Target, a bacterial nuclear transport factor 2 family protein: MVTLELMRKISAAFNSRDVERIVDCFAEGATFCLARGPEPVGRTLKGKTAIRQALSDRFTQIPDMRWEGQDYILAGDHAVSLWIVRGKGADGEELNYQGCDIYRFEGDKIIDKNTFWKIVEHKERL

Starting binder, a nanobody: QVQLVESGGGSVQAGGSLRLSCAASGYTLSRLVSGWFRQAPGKEREGVAALLGASGRTYYADSVKGRFTVSLDNAKNTVYLQMNSLKPEDTALYYCAAAGFIEDLNLDPGEFKYWGQGTQVTVSA

A model of the two together, with the target as the first chain:
Amino acid sequence: MVTLELMRKISAAFNSRDVERIVDCFAEGATFCLARGPEPVGRTLKGKTAIRQALSDRFTQIPDMRWEGQDYILAGDHAVSLWIVRGKGADGEELNYQGCDIYRFEGDKIIDKNTFWKIVEHKERL
Amino acid sequence: QVQLVESGGGSVQAGGSLRLSCAASGYTLSRLVSGWFRQAPGKEREGVAALLGASGRTYYADSVKGRFTVSLDNAKNTVYLQMNSLKPEDTALYYCAAAGFIEDLNLDPGEFKYWGQGTQVTVSA
Repeated sequence: MVTLELMRKISAAFNSRDVERIVDCFAEGATFCLARGPEPVGRTLKGKTAIRQALSDRFTQIPDMRWEGQDYILAGDHAVSLWIVRGKGADGEELNYQGCDIYRFEGDKIIDKNTFWKIVEHKERL
Repeated sequence: QVQLVESGGGSVQAGGSLRLSCAASGYTLSRLVSGWFRQAPGKEREGVAALLGASGRTYYADSVKGRFTVSLDNAKNTVYLQMNSLKPEDTALYYCAAAGFIEDLNLDPGEFKYWGQGTQVTVSA
């Protein structure tokens, strides 16, 4: 059963931006479905090697990337984390999106992490 | 914001070489993801190469791997595409593109935000 302690450990790993610490939270053959990509589920990273490379690229591009306002829903071998992702992009774009991750676990290891971000559209909307 | 200007296109015989340049203004390419794309008449635009400016990591389409090299000159804020062993099927309008953030380095044109006008490459048999 997924615990709040496990979810806080995973969140702390991501907020440390220590790639090896994050990768260690995943099972060997785990999948990480990114918020964006060409498929309905986004782009899927499969296995620790792919996850490590993408996380390295991510934190190189946005070194202050972080997830704030964490909240959790626990459901057996599944969990949801809710947060706001923040960070500063190189072209002046700012990450400031509400989002969530849906996790599936085998033991205390992530076997699937599915990430969603709110779509933030034109600033001129009423 | 980011403006991209390609140059270096032209005509060459099969087996020849060309180097394309893409000069950027508005932002430093060392903090962006750069890409080269191409489009032949009647075909869809396809990715050729990408480079993550901050790390130097590169990604190539299978059709050009081993023949083309993407590189970045930080001092000139210019990304290059060195094209060797050119074939007639490399004939296309070549575009430079850039993005501020790509979660996983790839050649999907939908992930690139800024685009140049293109430079023509023609390879004759």

The site spans a target helix bearing Q53, D57, R58 and Q61, along with loop residues L34, R43, I62 and D91. The binder's CDR2 meets the helix, its CDR1 lies by A90 and D91, and its CDR3 reaches across the site. Numbering is sequential along each chain, with no antibody scheme. All structures and binding outcomes here are computed, not measured. Each design is compared with the parent, the best design so far, and substitutions are always in the binder.

Problem: Rate D104G, in CDR3, as a modification to binding.

Solution: Neutral, most likely, so the parent stays. D104 rests against the target's R43 and L45, close to the like-charged D57. Glycine only grazes R43 and A54. Relief from repulsion may offset the lost packing.

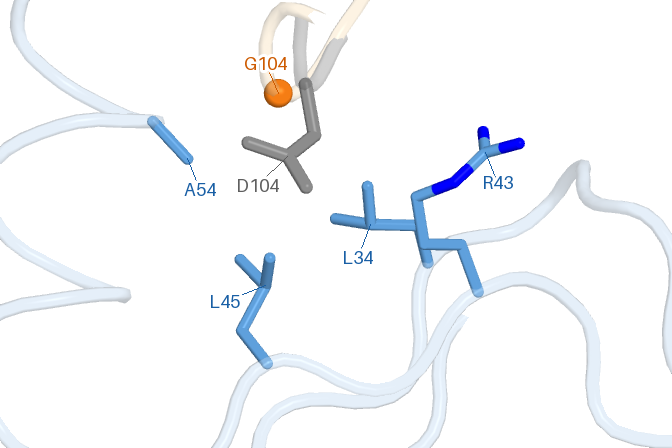
D104G near target L34, R43, L45 and A54, with the old side chain gray, the new one orange and target residues blue. Only one of the repeated predictions is pictured each time, with dashes for its possible hydrogen bonds; the text follows the consensus of the predictions, so the two can differ.

Problem: Does L105I, in CDR3, improve binding, or is it a liability?

Solution: It is predicted to improve binding and enters the parent. Leucine hardly reaches the target's D57, whereas isoleucine packs against it. Binder Y59 gains a hydrogen bond to D57, binder L52 meets T60, and D104 no longer crowds D57's charge. Branching nearer the backbone may seat the loop better against the helix.

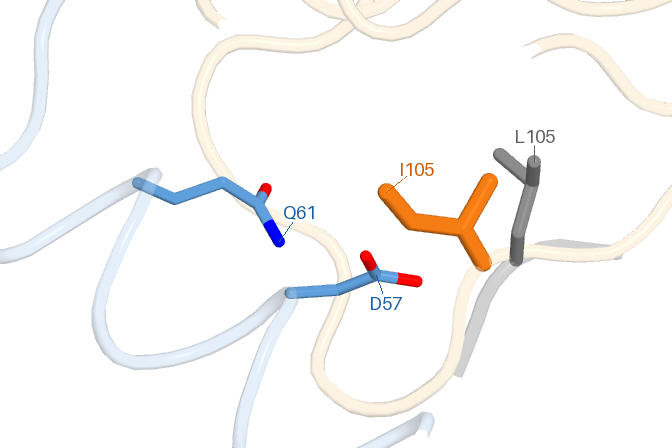
L105I with target D57 and Q61.

Problem: Is Y27D, in CDR1, a good idea or a bad idea for binding?

Solution: A bad idea here, as predicted binding drops. Tyrosine packs against the target's D91 and hydrogen-bonds to its backbone. Aspartate keeps the bond but replaces the packing with a neighbouring negative charge. That seems to outweigh new contacts from binder F101 to E93 and binder D104 to R43.

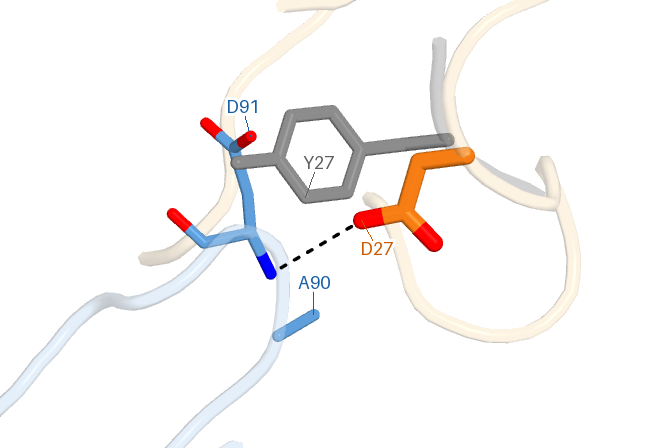
Y27D with target A90 and D91.

Problem: Should I expect F101M with D104E, both in CDR3, to leave binding intact or change it?

Solution: Expect a large change for the worse. In the parent, F101 lies against the target's R58, Q61 and I62, and D104 against R43, L45 and A54. The variant has no reliably modelled pose, so neither the lost ring nor the longer acid can be singled out.

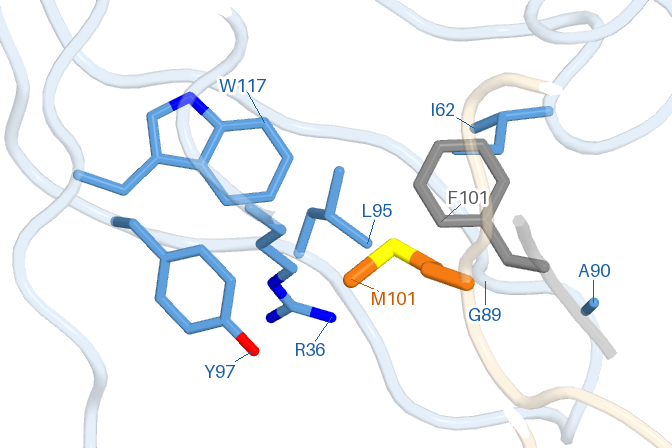
F101M with target residues including R36, I62, L95 and W117.

Problem: Assess whether E103G, in CDR3, is likely to gain or lose affinity.

Solution: It is likely to lose a great deal. E103 packs against the target's L34 and W117, hydrogen-bonds to the R36 backbone and forms a salt bridge with R58. Glycine makes only a backbone hydrogen bond to Q61. Binder F101 shifts away from R58 and Q61, and Y59 loses its bond to D57, suggesting that the glutamate anchors the wider interface.

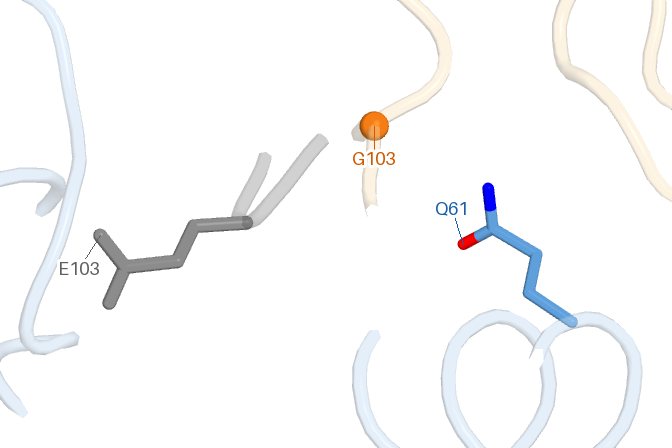
E103G with target Q61, the old binder laid onto the new pose.

Problem: Is L52E, in CDR2, expected to be affinity-enhancing or affinity-reducing?

Solution: It is expected to be strongly reducing. Leucine sits against the target's D57, T60 and Q61, while the glutamate variant yields no trustworthy pose. Putting an acid beside D57 in place of nonpolar packing is a plausible cause.

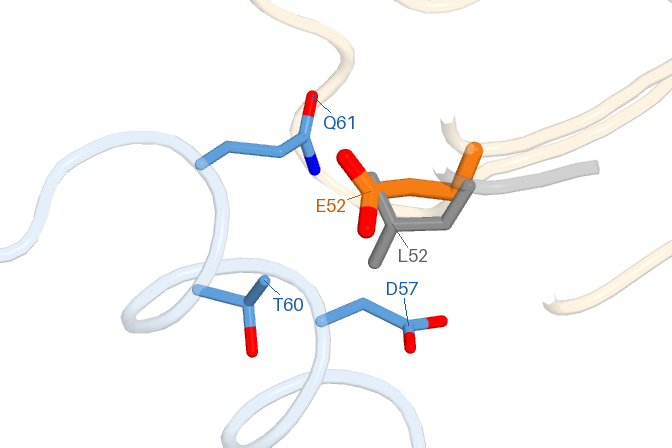
L52E with target D57, T60 and Q61.

Problem: Rate R31L, in CDR1, as a modification to binding.

Solution: Very harmful, most likely. Arginine and leucine both pack against the target's A90, so the contacts do not explain the loss.

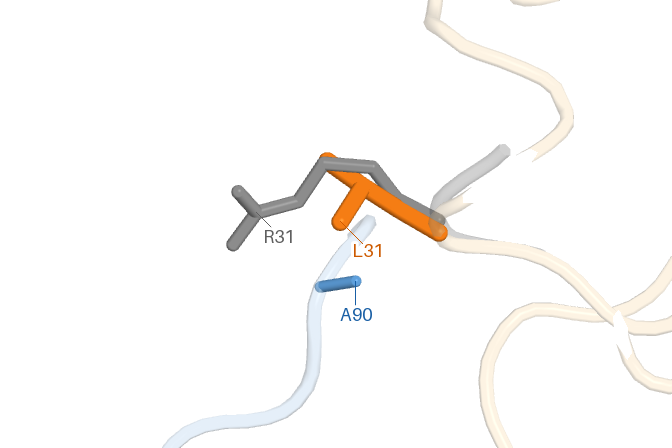
R31L with target A90.

Problem: Does R31W improve binding, or is it a liability?

Solution: It is predicted to be a serious liability. Arginine touches the target's A90, but with tryptophan the binder cannot be placed with confidence. Bulk alone would not explain the leucine result, so something particular to arginine, perhaps its charge, may matter.

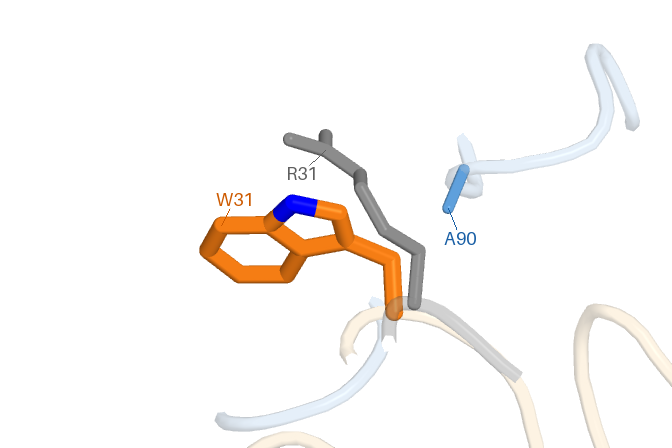
R31W with target A90.

Problem: With I105 now in the parent, is D104G a good idea or a bad idea?

Solution: A good idea, as predicted affinity rises, and it is carried forward. Aspartate's packing on the target's R43, L45 and A54 gives way to a hydrogen bond from the glycine backbone to R43. Binder F101 trades R58 for W117, and K113 loses its salt bridge to D91. Glycine's flexibility may help the loop settle, but since it was neutral beside L105, the benefit appears to depend on its neighbour.

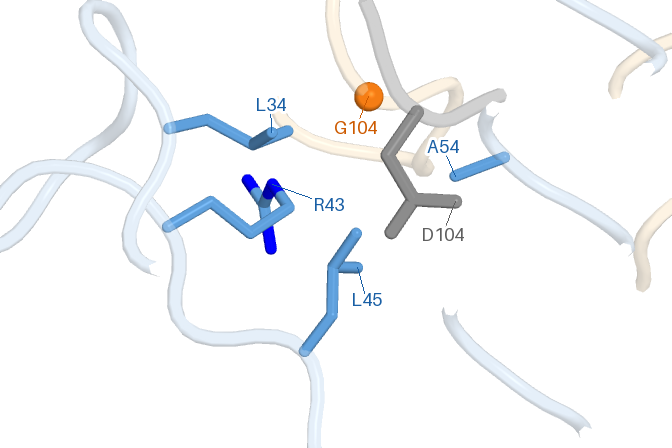
D104G with target L34, R43, L45 and A54.

Problem: Should I expect D108S, in CDR3, to leave binding intact or change it?

Solution: Expect it to stay about intact, and the parent is unchanged. Aspartate forms a salt bridge with the target's R43, which serine only brushes. The bridge may be worth little, or the return of binder F101 to R58 and K113 to D91 may compensate.

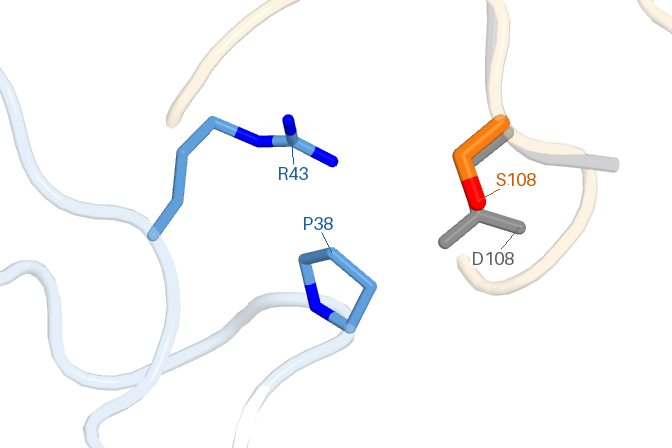
D108S with target P38 and R43.

Problem: Assess whether E103G is likely to gain or lose affinity in the parent carrying G104.

Solution: A large loss is again likely. Here E103 packs against the target's L34, A35 and W117, bonds to the backbone of A35 and R36, and pairs with R58. Glycine retains only glancing contact with L34 and A54. Binder Y59 again releases D57, and F101 leaves Q61 and L95, which supports an anchoring role for the glutamate.

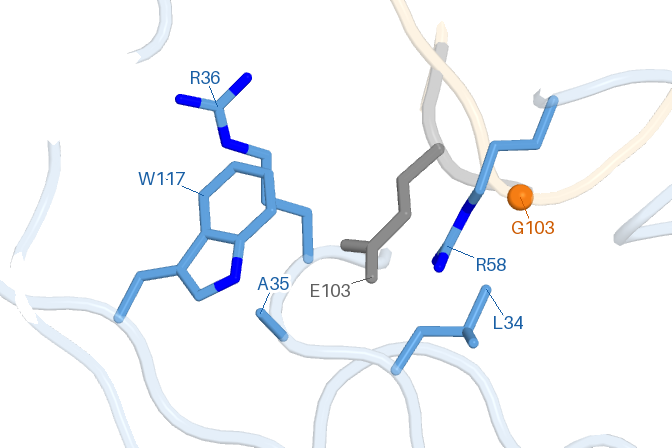
E103G with target L34, A35, R36, R58 and W117.

Problem: Is R31Y expected to be affinity-enhancing or affinity-reducing?

Solution: It is expected to be sharply reducing. Tyrosine keeps the contact with the target's A90, but binder F101 loses W117 and E103 loses its packing on A35. All the replacements tried here remove a positive charge near the target's acidic D91. That is a possible reason, though the contacts do not establish it.

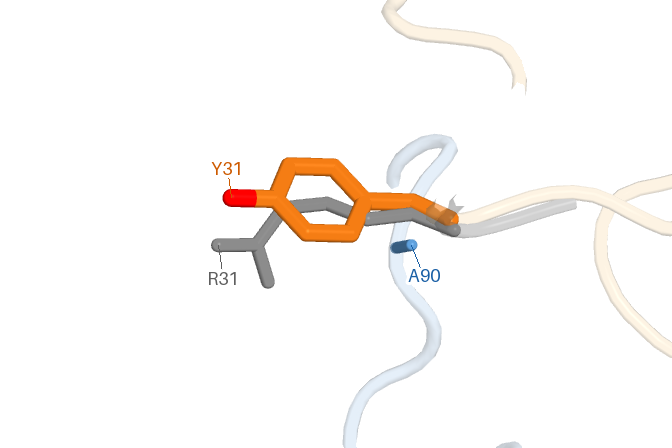
R31Y with target A90.

Problem: Rate Y27I in CDR1, together with D108L in CDR3, as a modification to binding.

Solution: Harmful, most likely. Isoleucine gives up tyrosine's hold on the target's D91 and finds no lasting partner. Leucine exchanges the R43 salt bridge for packing on P38. Binder R31 reaches Q61 and P63, but E103 loses its bonds to the A35 and R36 backbone. That disturbance may be the cost, though it cannot be assigned to either substitution.

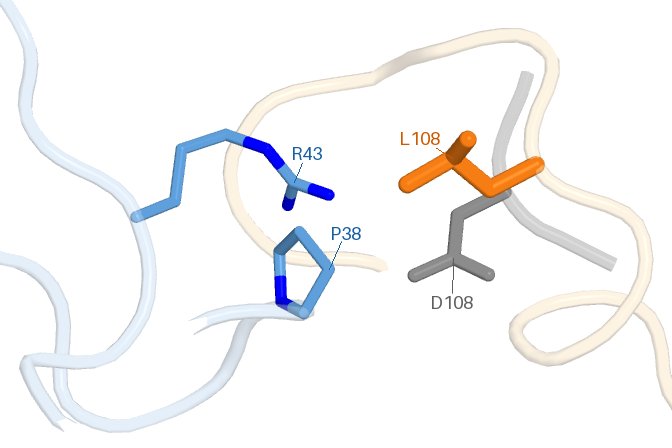
D108L with target P38 and R43.

Problem: Does F101M with I105V, both in CDR3, improve binding, or is the pair a liability?

Solution: It is predicted to be a major liability. Methionine keeps phenylalanine's contacts with the target's I62, L95 and W117 and adds G89 and E93, but loses Q61. Valine replaces isoleucine's packing on D57 and Q61 with a backbone hydrogen bond to D57. Binder Y59 loses D57, and E103 loses A35. Both designs containing F101M fare badly, hinting that the ring matters, but neither isolates it.

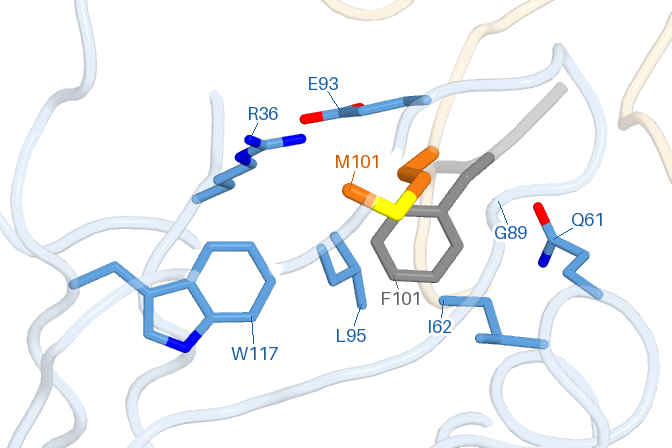
F101M with target residues including Q61, I62, L95 and W117.

Problem: Is Y59F, in CDR2, a good idea or a bad idea for binding?

Solution: A bad idea, since predicted binding falls. Tyrosine hydrogen-bonds to the target's D57, while phenylalanine makes only faint contact. The two differ by just a hydroxyl, so that bond probably contributes.

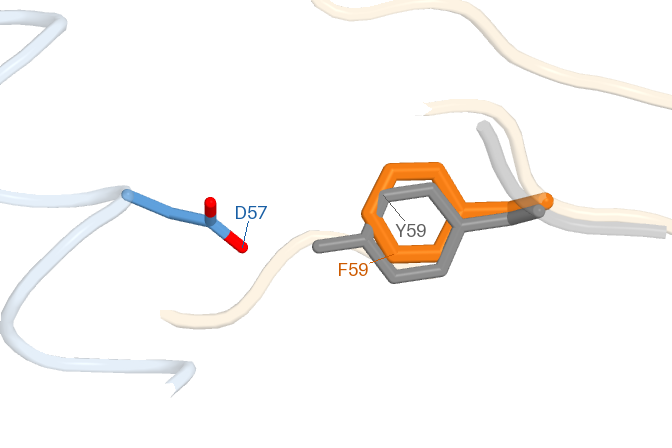
Y59F with target D57.

Problem: Should I expect Y27D in CDR1, together with R57S in CDR2, to leave binding intact or change it?

Solution: Expect a change for the better, and both enter the parent. D27 loses tyrosine's packing and hydrogen bond at the target's D91 and sits near its like charge. Binder R57 packs on the target's Q53 and forms a salt bridge with its D57, whereas serine hydrogen-bonds to Q53. Binder F101 gains E93, and K113 switches its salt bridge from E93 to D91. The small serine may fit the helix better, and Y27D alone was unfavourable earlier. However, the parent has since changed and R57S is never tried alone, so the credit belongs to the pair.

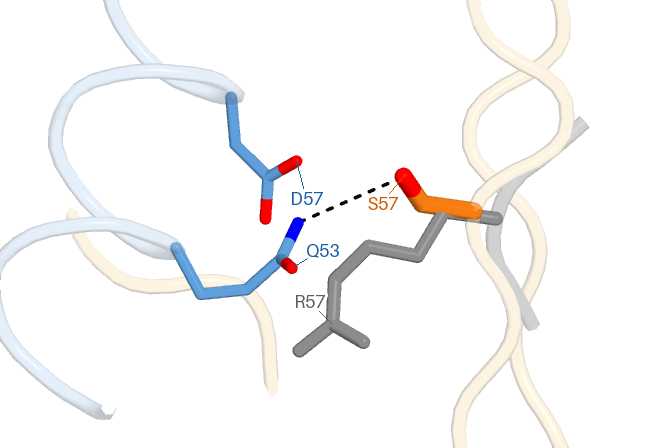
R57S with target Q53 and D57.

This design is the best overall. It carries Y27D, R57S, D104G and L105I, has a confidently modelled interface, and is predicted to bind far better than the start.

Final binder: QVQLVESGGGSVQAGGSLRLSCAASGDTLSRLVSGWFRQAPGKEREGVAALLGASGSTYYADSVKGRFTVSLDNAKNTVYLQMNSLKPEDTALYYCAAAGFIEGINLDPGEFKYWGQGTQVTVSA

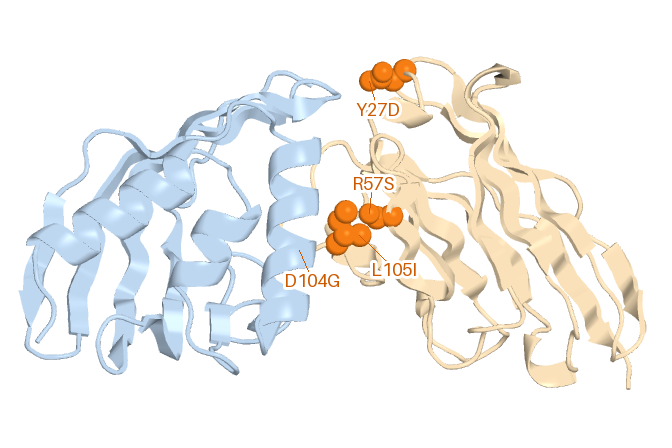
The final complex, with the target pale blue, the binder pale orange and side chains that differ from the start as orange spheres.

The predictions favor a binder anchored by glutamate at 103, which pairs with the target's R58 and bonds to the backbone of A35 and R36. Beside it, they appear to favor phenylalanine at 101, against the target's Q61, I62, L95 and W117. Along the target helix, they favor nonpolar L52 and I105 and the hydroxyl of Y59, all meeting D57. Glycine at 104 helps once I105 is present, and arginine is preferred at 31 for reasons that remain unclear. Position 108 tolerates serine, while D27 and S57 are supported only together.

The predictions weigh against removing the side chain at 103, putting an acid at 52, dropping the hydroxyl at 59, or placing leucine or an aromatic residue at 31. They also advise caution with methionine at 101, and with assuming that a substitution behaves the same in every parent.